The target is TrbM, a protein from Gammaproteobacteria. The site in question is made up of helices and two neighboring loops, one rich in glycine and one acidic, and the binder is a nanobody of 115 residues.

Target sequence: MKKTLLSTAFLCITASVSVPAQADNACKVVICLFGKMTGTSGGAGCHSAEKQFFSLNAFKKREHFNPAKTFALRQAFLGECIEADPATVSQVLSQFGRIRG

Starting nanobody: QVQLVESGGGLVQAGGSLRLSCAASGFTGSIQATAWYRQAPGKEREWVAAIYTGSGSTKYADSVKGRFTISRDNAKNTVYLQMNSLKPEDTAVYYCYVRTYNNYWGQGTQVTVSA

Computed backbone of the complex, before any changes:
């Protein structure tokens, strides 16, 4: 009991075999936005995934929208999806990475 | 019904080779990528390699580059992981993973590399 508290008390994330939630969301976004670009369906849950992506916005001093920093935030977010082809991520970011959500 | 069936695991001496297979069936939507993950005892699951469905390009974890090769046979809907120059550190349960909008995992195949 005492010597196992160290390892078990921190399993709120669990020794899960699943993909972390942030990485999973990033993969959904790539699929959904690439589908939007190519005219293919990304799936039923794409509205929510797209909303999460476009909620990533950065601002300059005095709350002016910062397209370059917004691109960097979205790039970092999508980069968590190992299963997304870097070429596909680049195309998605080229089209959607700098526009205010 | 989506099914992923892994095979090809086993016991091998260090320096040896194994080929893992992942046969996929029942997918109706687009597959973005197929990947291999592994989990050693007492460690977190780690990504090993991926093959992207559209481009066919591949990506590897640094720990396996030059030793492992992922490939796909589209006619059989099967992805392979060729593992050469195996080390004891490669001992793990290897999981096939298919990325669509949803996540699909195989049940895993044990690979044990003896010194």
């Amino acid at each position: 009991m005492k010597k196992t508290l160290l390892s078990t008390a921190f399993l709120c994330i669990t020794a899960s075999v699943s993909v972390p939630a942030q990485a999973d969301n990033a993969c959904k976004v790539v699929i959904c936005l690439f589908g939007k670009m190519t005219g293919t369906s990304g799936g039923a849950g794409c509205h929510s995934a797209e909303k999460q992506f476009f909620s990533l916005n950065a601002f300059k001093k005095r709350e002016h929208f910062n397209p370059a920093k917004t691109f960097a935030l979205r790039q970092a977010f999508l980069g968590e999806c190992i299963e997304a082809d870097p070429a596909t991520v680049s195309q998605v970011l080229s089209q959607f990475g700098r526009i205010r959500g | 019904q989506v099914q992923l069936v892994e095979s090809g695991g086993g016991l091998v001496q260090a320096g040896g080779s194994l080929r893992l297979s992942c046969a996929a069936s029942g997918f109706t939507g687009s597959i973005q990528a197929t990947a291999w993950y592994r989990q050693a005892p007492g460690k977190e699951r780690e990504w090993v390699a991926a093959i992207y469905t559209g481009s066919g390009s591949t990506k590897y974890a640094d720990s396996v580059k030059g030793r492992f090769t992922i490939s796909r046979d589209n006619a059989k809907n099967t992805v392979y992981l060729q593992m050469n120059s195996l080390k004891p550190e490669d001992t793990a349960v290897y999981y096939c993973y298919v990325r669509t909008y949803n996540n699909y995992w195989g049940q895993g195949t044990q690979v044990t590399v003896s010194a």

All structures and effects described here come from computational prediction rather than measurement, so real binding may differ. Residues are numbered sequentially along each chain, not by an antibody scheme.

At the start, the nanobody's CDR3 meets the target's helical stretch from Asp24 to Cys32 and reaches Gly45, just past the glycine-rich loop. CDR1 touches target Ile31 and joins CDR2 and parts of the framework around the acidic loop, Ile82 to Asp85. Each variant is built on and compared with the baseline, the best design so far. Replacements always refer to the nanobody.

The first variant is Asn103→Val, at a CDR3 residue that hydrogen-bonds to target Asp24. It is strongly disfavored by the calculation. The nanobody can no longer be placed reliably on the target. Valine's side chain cannot form hydrogen bonds, which suggests that the aspartate needs a polar partner here.

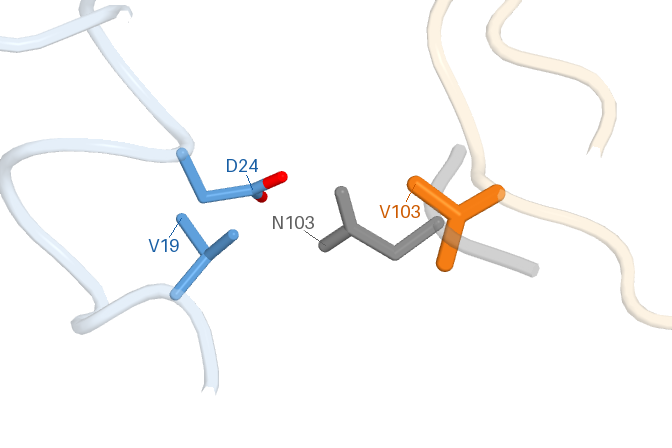
Asn103→Val beside target Val19 and Asp24, with the old side chain in gray, the new one in orange and target residues in blue. Each close-up shows one of several predicted models, with close polar atoms joined by dashes; the text counts only contacts that most of the models share.

Gly29→Tyr/Tyr101→Phe alters a CDR1 glycine with no consistent contact and a CDR3 tyrosine that rests against target Lys28, Cys32 and Gly45, hydrogen-bonding to the Gly45 backbone. This is a much poorer predicted binder, with no dependable binding mode. Losing the tyrosine hydroxyl may matter, but the two replacements cannot be separated here.

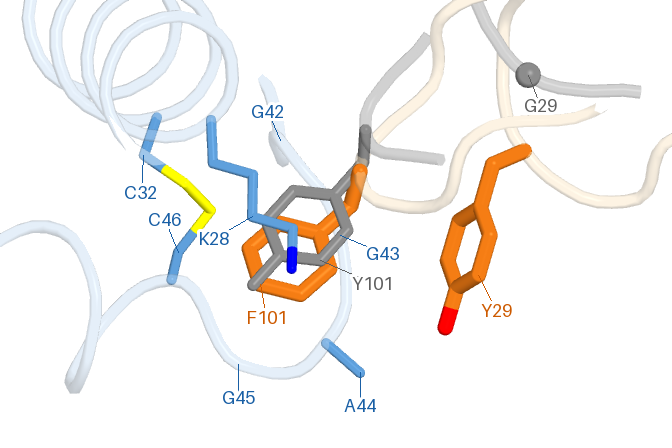
Gly29→Tyr/Tyr101→Phe with target Lys28, Cys32 and Gly42 through Cys46.

Tyr101→Thr changes only that tyrosine, the partner of target Lys28, Cys32 and Gly45. It is expected to reduce affinity greatly, and the modelled arrangement becomes uncertain. Threonine has a hydroxyl too, but is probably too short to reach the backbone or cover the surface beneath the ring.

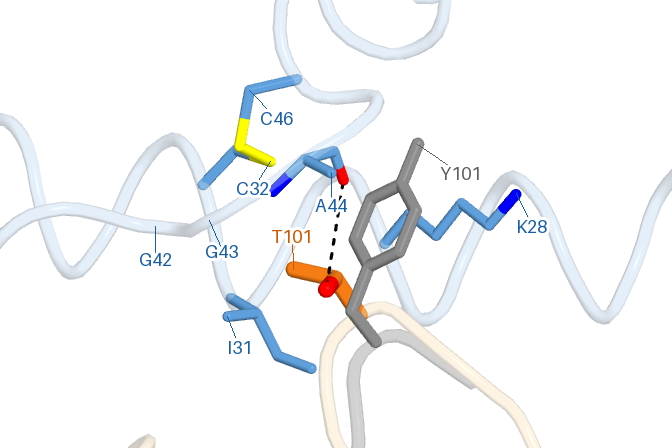
Tyr101→Thr amid target residues including Lys28, Ile31, Cys32 and Cys46.

Gln32→Phe/Tyr101→Phe changes the same tyrosine along with a CDR1 glutamine that touches target Ile31, Glu83 and Ala84. The calculation disfavors the pair. Phe32 meets only target Ile31, while Phe101 keeps the ring's contacts and adds target Cys46. Nanobody Tyr97 gains a hydrogen bond to target Glu83, but the bond to Gly45 is gone, a plausible cost.

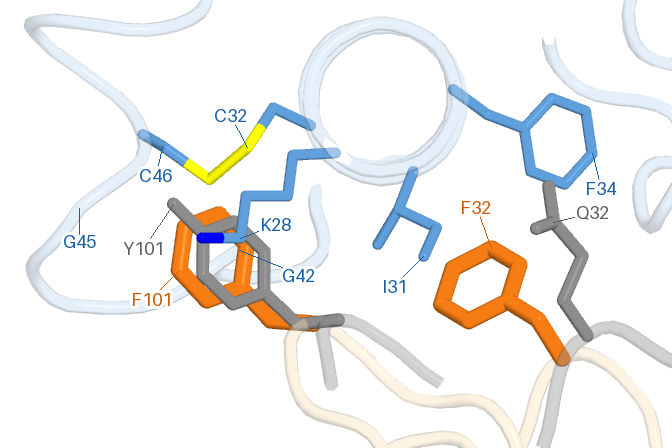
Gln32→Phe/Tyr101→Phe near target Lys28, Ile31, Cys32, Phe34 and Gly45.

In Gln32→Leu/Tyr97→Asp, that glutamine is replaced together with a CDR3 tyrosine lying against target Val19 and Glu83. Predicted binding is far poorer. No trustworthy complex emerges, perhaps because aspartate removes a ring and brings negative charge toward Glu83, though the leucine may contribute.

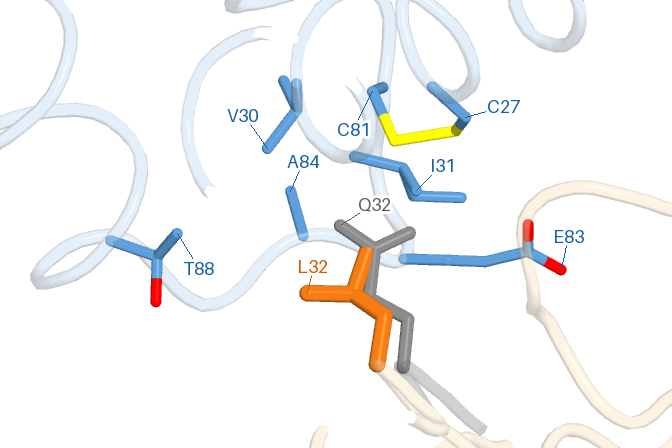
Gln32→Leu with target residues including Val30, Ile31, Ala84 and Thr88.

Arg99→Ser/Tyr101→Phe removes the hydroxyl bonded to target Gly45, as well as a CDR3 arginine that forms a salt bridge with target Asp24 and touches Cys27 and Glu83. The variant is disfavored. The nanobody docks differently, with Ser99 against target Phe34 and Phe101 lacking a regular partner, so the original pair probably helps set its orientation.

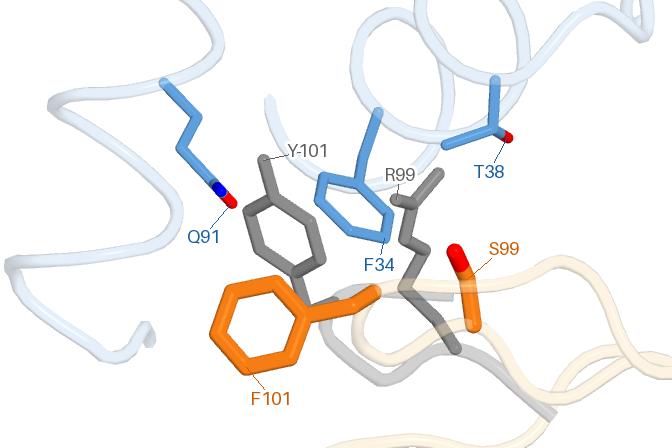
Arg99→Ser/Tyr101→Phe, with the old binder laid onto the new pose, near target Phe34, Thr38 and Gln91.

Gly29→Tyr/Ala33→Tyr enlarges two CDR1 residues: the glycine has no lasting contact, and the alanine touches target Glu83. This variant is favored by the calculation and becomes the baseline. Tyr29 lies along target Ser41, Gly42 and Gly43, and Tyr33 stays against Glu83. The nanobody shifts, so its Tyr97 gains a hydrogen bond and its Arg99 a salt bridge to Glu83, while framework Tyr37 loses its bond to that residue and Trp47 leaves target Ile82. Glycines leave their backbone exposed to a flat ring, which may explain part of the gain, although neither tyrosine is tested alone.

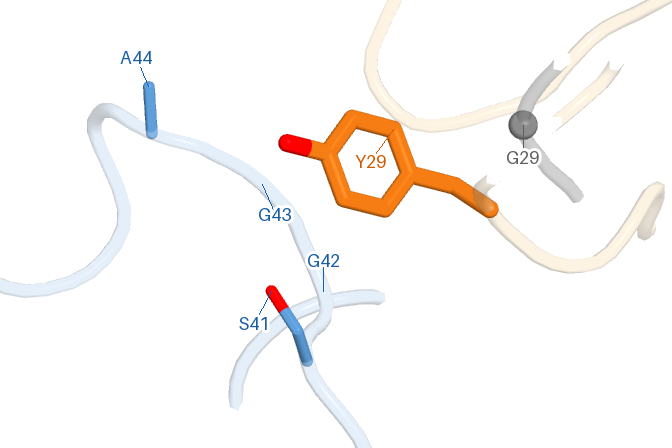
Gly29→Tyr beside target Ser41, Gly42, Gly43 and Ala44.

Gln32→Met/Tyr52→Ile replaces the glutamine, now touching only target Ile31, and a CDR2 tyrosine that covers target Glu83 to Asp85 and hydrogen-bonds to the Ile82 backbone. Expected affinity is essentially unchanged, so the baseline stays. In a shifted complex, Met32 reaches target Cys27, Ile31, Glu83 and Ala84, whereas Ile52 retains only Asp85. A gain at one position may offset a loss at the other.

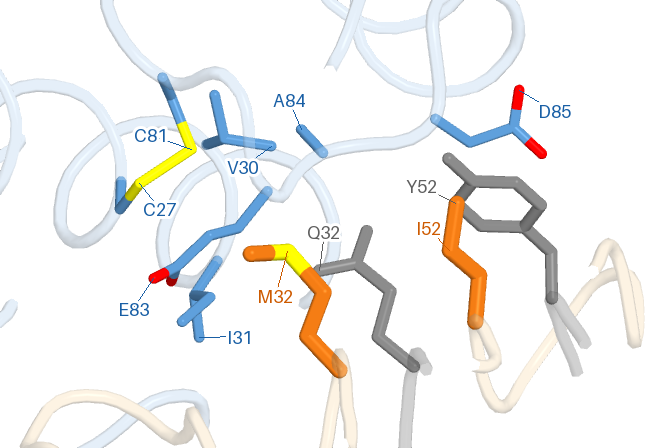
Gln32→Met/Tyr52→Ile with target residues including Cys27, Ile31 and Glu83 through Asp85.

Thr100→Trp changes a CDR3 residue that only grazes target Ile31. The result is a poorer predicted binder. Tryptophan reaches target Gly42 and Gly43, and the nanobody moves. Its Tyr29 and Tyr101 already occupy that loop in the baseline, so another ring may crowd them.

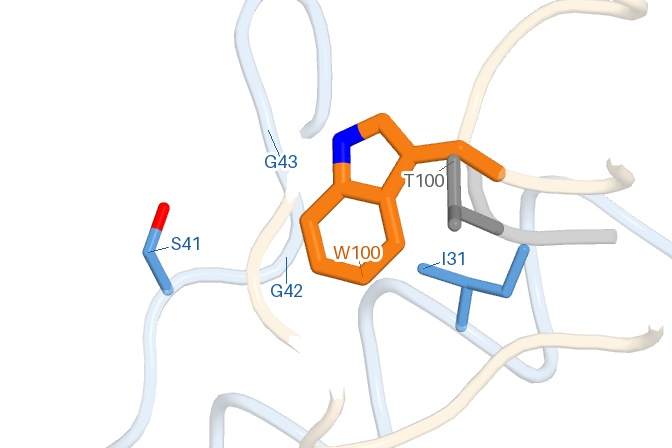
Thr100→Trp near target Ile31 and Ser41 through Gly43.

Tyr29→Leu/Tyr97→Arg exchanges the ring on the target's glycine-rich loop and the ring hydrogen-bonded to target Glu83. The pair is expected to reduce affinity. Leu29 fails to hold the loop, and Arg97 forms a salt bridge with Glu83 in a shifted complex where nanobody Arg99 loses its own. Nanobody Tyr52 also moves its backbone bond from target Ile82 to Glu83. The new charge pair may simply displace an existing one.

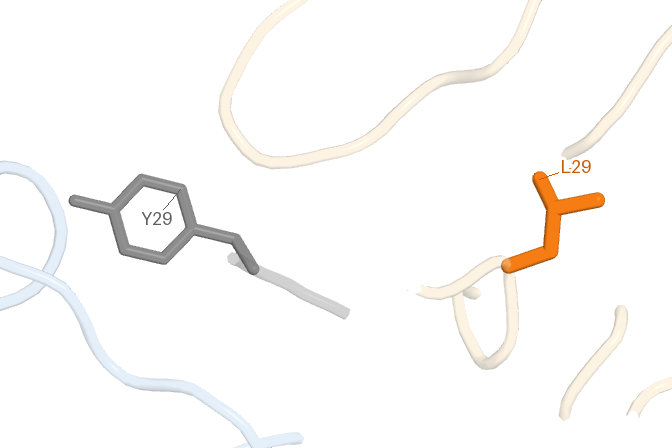
Tyr29→Leu, with the old binder laid onto the new pose and no target residue close enough to draw.

Tyr97→Arg/Tyr101→Trp replaces the tyrosines that hydrogen-bond to target Glu83 and Gly45, respectively. The calculation strongly disfavors it. Arg97 again pairs with Glu83, and Trp101 keeps most of the ring contacts but not the Gly45 bond. As the nanobody shifts, its Tyr52 loses the bond to target Ile82. Added bulk and charge apparently do not make up for these precise polar contacts.

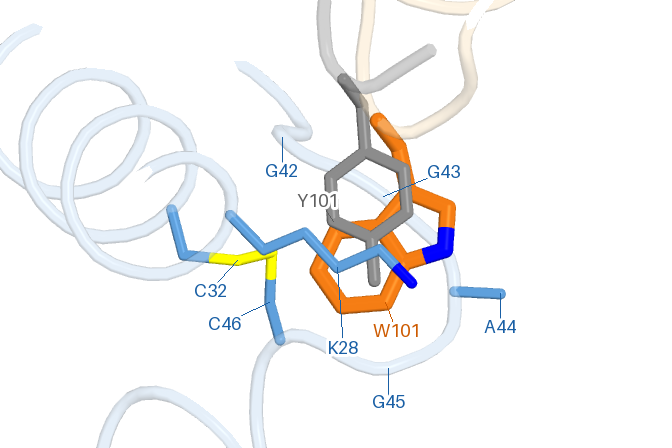
Tyr101→Trp with target Lys28, Cys32 and Gly42 through Cys46.

Tyr33→Lys/Gly54→Ile changes a ring resting on target Glu83 and a CDR2 glycine in faint contact with Asp85. This is a poorer predicted binder. Yet Lys33 forms a salt bridge with Glu83, and Ile54 meets target Phe34 and Asp85, bonding to the latter through its backbone. The accompanying shift brings some further contacts but costs nanobody Tyr52 its hold on target Ile82 and Glu83, and Tyr101 its contact with Gly43. Those losses may outweigh the gains.

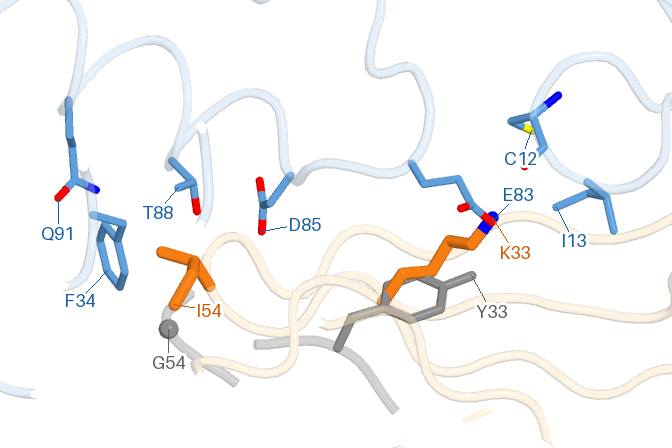
Tyr33→Lys/Gly54→Ile among target residues including Phe34, Glu83 and Asp85.

Ser55→Pro/Arg99→Gly removes a CDR2 serine bonded to target Asp85 through both side chain and backbone, and the arginine now bridging target Asp24 and Glu83. A large reduction in affinity is expected, and the prediction settles on no clear complex. Proline has neither a hydroxyl nor a backbone NH, and glycine has no charge, so all three acids probably lose partners.

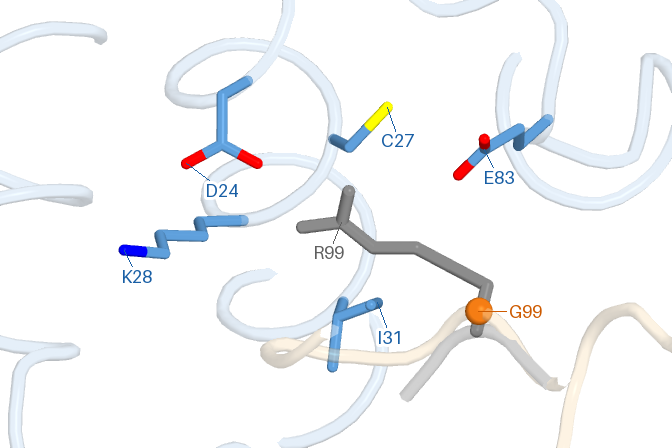
Arg99→Gly, laid onto the earlier design's pose, with target Asp24, Cys27, Lys28, Ile31 and Glu83.

Tyr52→Gly removes the side chain that spans the target's acidic loop and bonds to its Ile82 backbone. The variant is heavily disfavored, and its placement is unreliable. Lost surface contact is a likely cause, perhaps compounded by a more flexible CDR2.

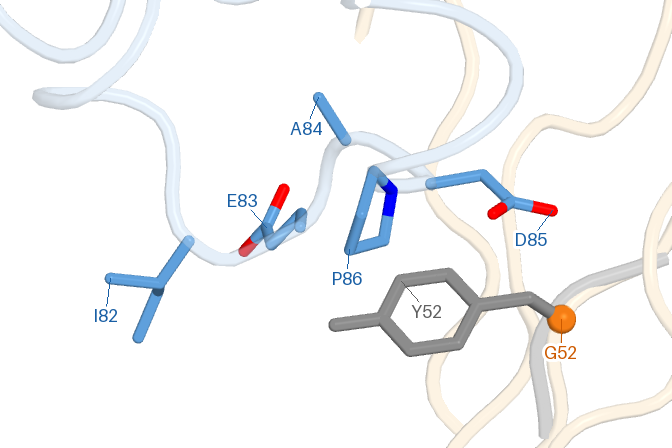
Tyr52→Gly, laid onto the earlier design's pose, beside target Ile82 through Pro86.

Gln32→Phe/Asn103→Arg replaces the glutamine against target Ile31 and an asparagine that by now only brushes target Asp24. It is expected to enhance affinity, and both replacements enter the baseline. Phe32 nestles among target Val30, Ile31, Ala84 and Thr88, while Arg103 forms a salt bridge with Asp24 and touches Val19. Nanobody Ser57 gains a hydrogen bond to target Asp85, and Arg99 leaves target Cys27. Both the nonpolar fit and the charge pair could help. Phe32 reached only Ile31 in its earlier setting, a reminder that contacts depend on the rest of the design.

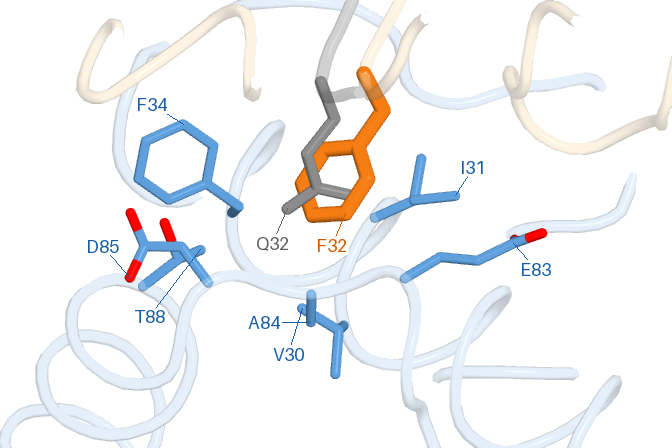
Gln32→Phe with target residues including Val30, Ile31, Ala84 and Thr88.

Tyr29→Lys/Tyr101→His changes the ring along target Ser41 to Gly43 and the ring touching Lys28, Cys32, Gly43, Gly45 and Cys46. The calculation disfavors this variant. Lys29 merely skims the loop, His101 keeps only Gly43, and nanobody Ser57 loses its bond to target Asp85. This region seems to suit broad rings better than these more polar substitutes.

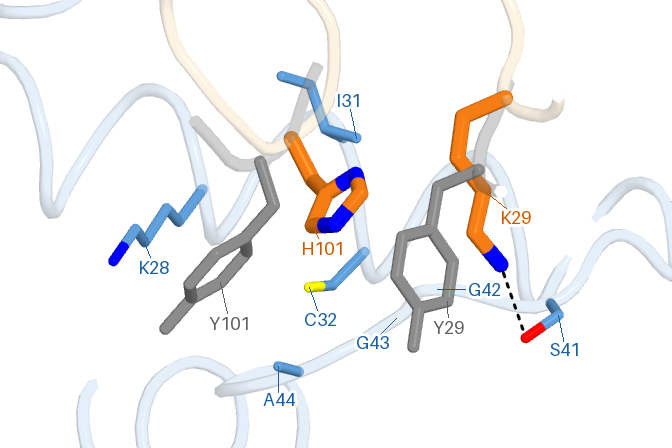
Tyr29→Lys/Tyr101→His near target Lys28, Ile31, Cys32 and Ser41 through Ala44.

Ser30→Asp/Tyr97→Glu alters a CDR1 serine in marginal contact with target Thr40 and Ser41, and the tyrosine bonded to target Glu83. It is a far poorer predicted binder. Asp30 finds no stable partner, and Glu97 sits close to the like charge of Glu83. The complex shifts: nanobody Tyr37 and Tyr52 gain bonds to Glu83, but Tyr29 and Phe32 lose some of their contacts. Repulsion is a likely contributor.

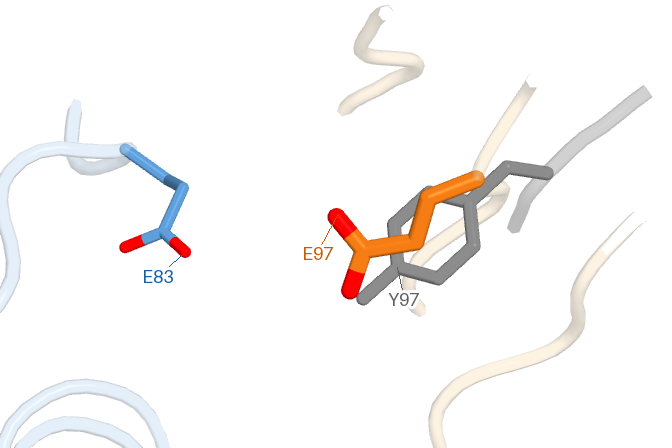
Tyr97→Glu beside target Glu83.

Gly54→Ser changes a CDR2 residue with no persistent contact in the current baseline. The variant is favored and is carried forward. Ser54 touches target Phe34, as isoleucine did in an earlier, disfavored pair. A small side chain may gain that contact with less disturbance, though the isoleucine was never tested alone.

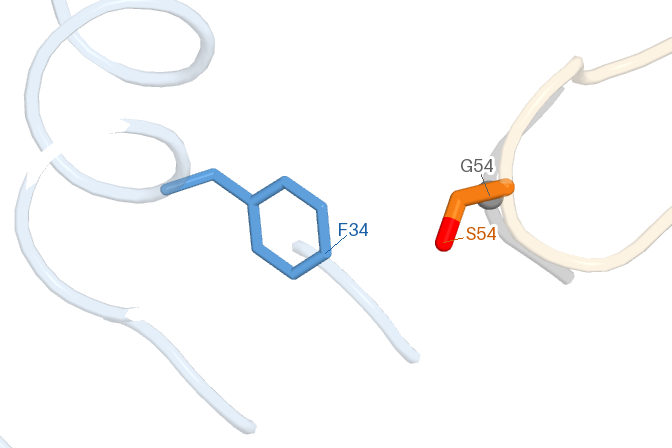
Gly54→Ser beside target Phe34.

The best design overall is therefore Gly29→Tyr/Gln32→Phe/Ala33→Tyr/Gly54→Ser/Asn103→Arg. It is a far better predicted binder than the starting nanobody, and its interface is modelled with confidence.

Final nanobody: QVQLVESGGGLVQAGGSLRLSCAASGFTYSIFYTAWYRQAPGKEREWVAAIYTSSGSTKYADSVKGRFTISRDNAKNTVYLQMNSLKPEDTAVYYCYVRTYNRYWGQGTQVTVSA

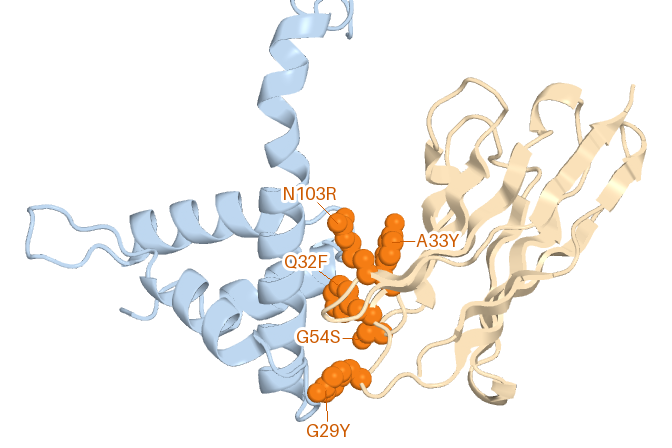
The whole final complex, with the target in pale blue, the nanobody in pale orange and side chains that differ from the start as orange spheres.

Against this target, the predictions favor aromatic side chains on exposed backbone and nonpolar surface. Nanobody Tyr101 lies against target Lys28 and Cys32 while bonding to Gly45, Tyr29 covers the glycine-rich loop, and Phe32 fills the patch formed by target Val30, Ile31, Ala84 and Thr88. Nanobody Tyr33 and Tyr52 rest on the acidic loop, and a small Ser54 suits target Phe34. The target's acids are best matched by positive charges and hydrogen-bond donors: Arg99 and Arg103 for Asp24, Arg99 and Tyr97 for Glu83, and Ser55 and Ser57 for Asp85.

The predictions argue most directly against cutting the nanobody's Tyr52 or Tyr101 down to a very small residue, placing valine at 103, or placing tryptophan at 100. Paired replacements also caution against removing Arg99 or putting either charge at 97. A new contact or salt bridge is not enough in itself, and has to be weighed against what the rest of the modelled interface gives up.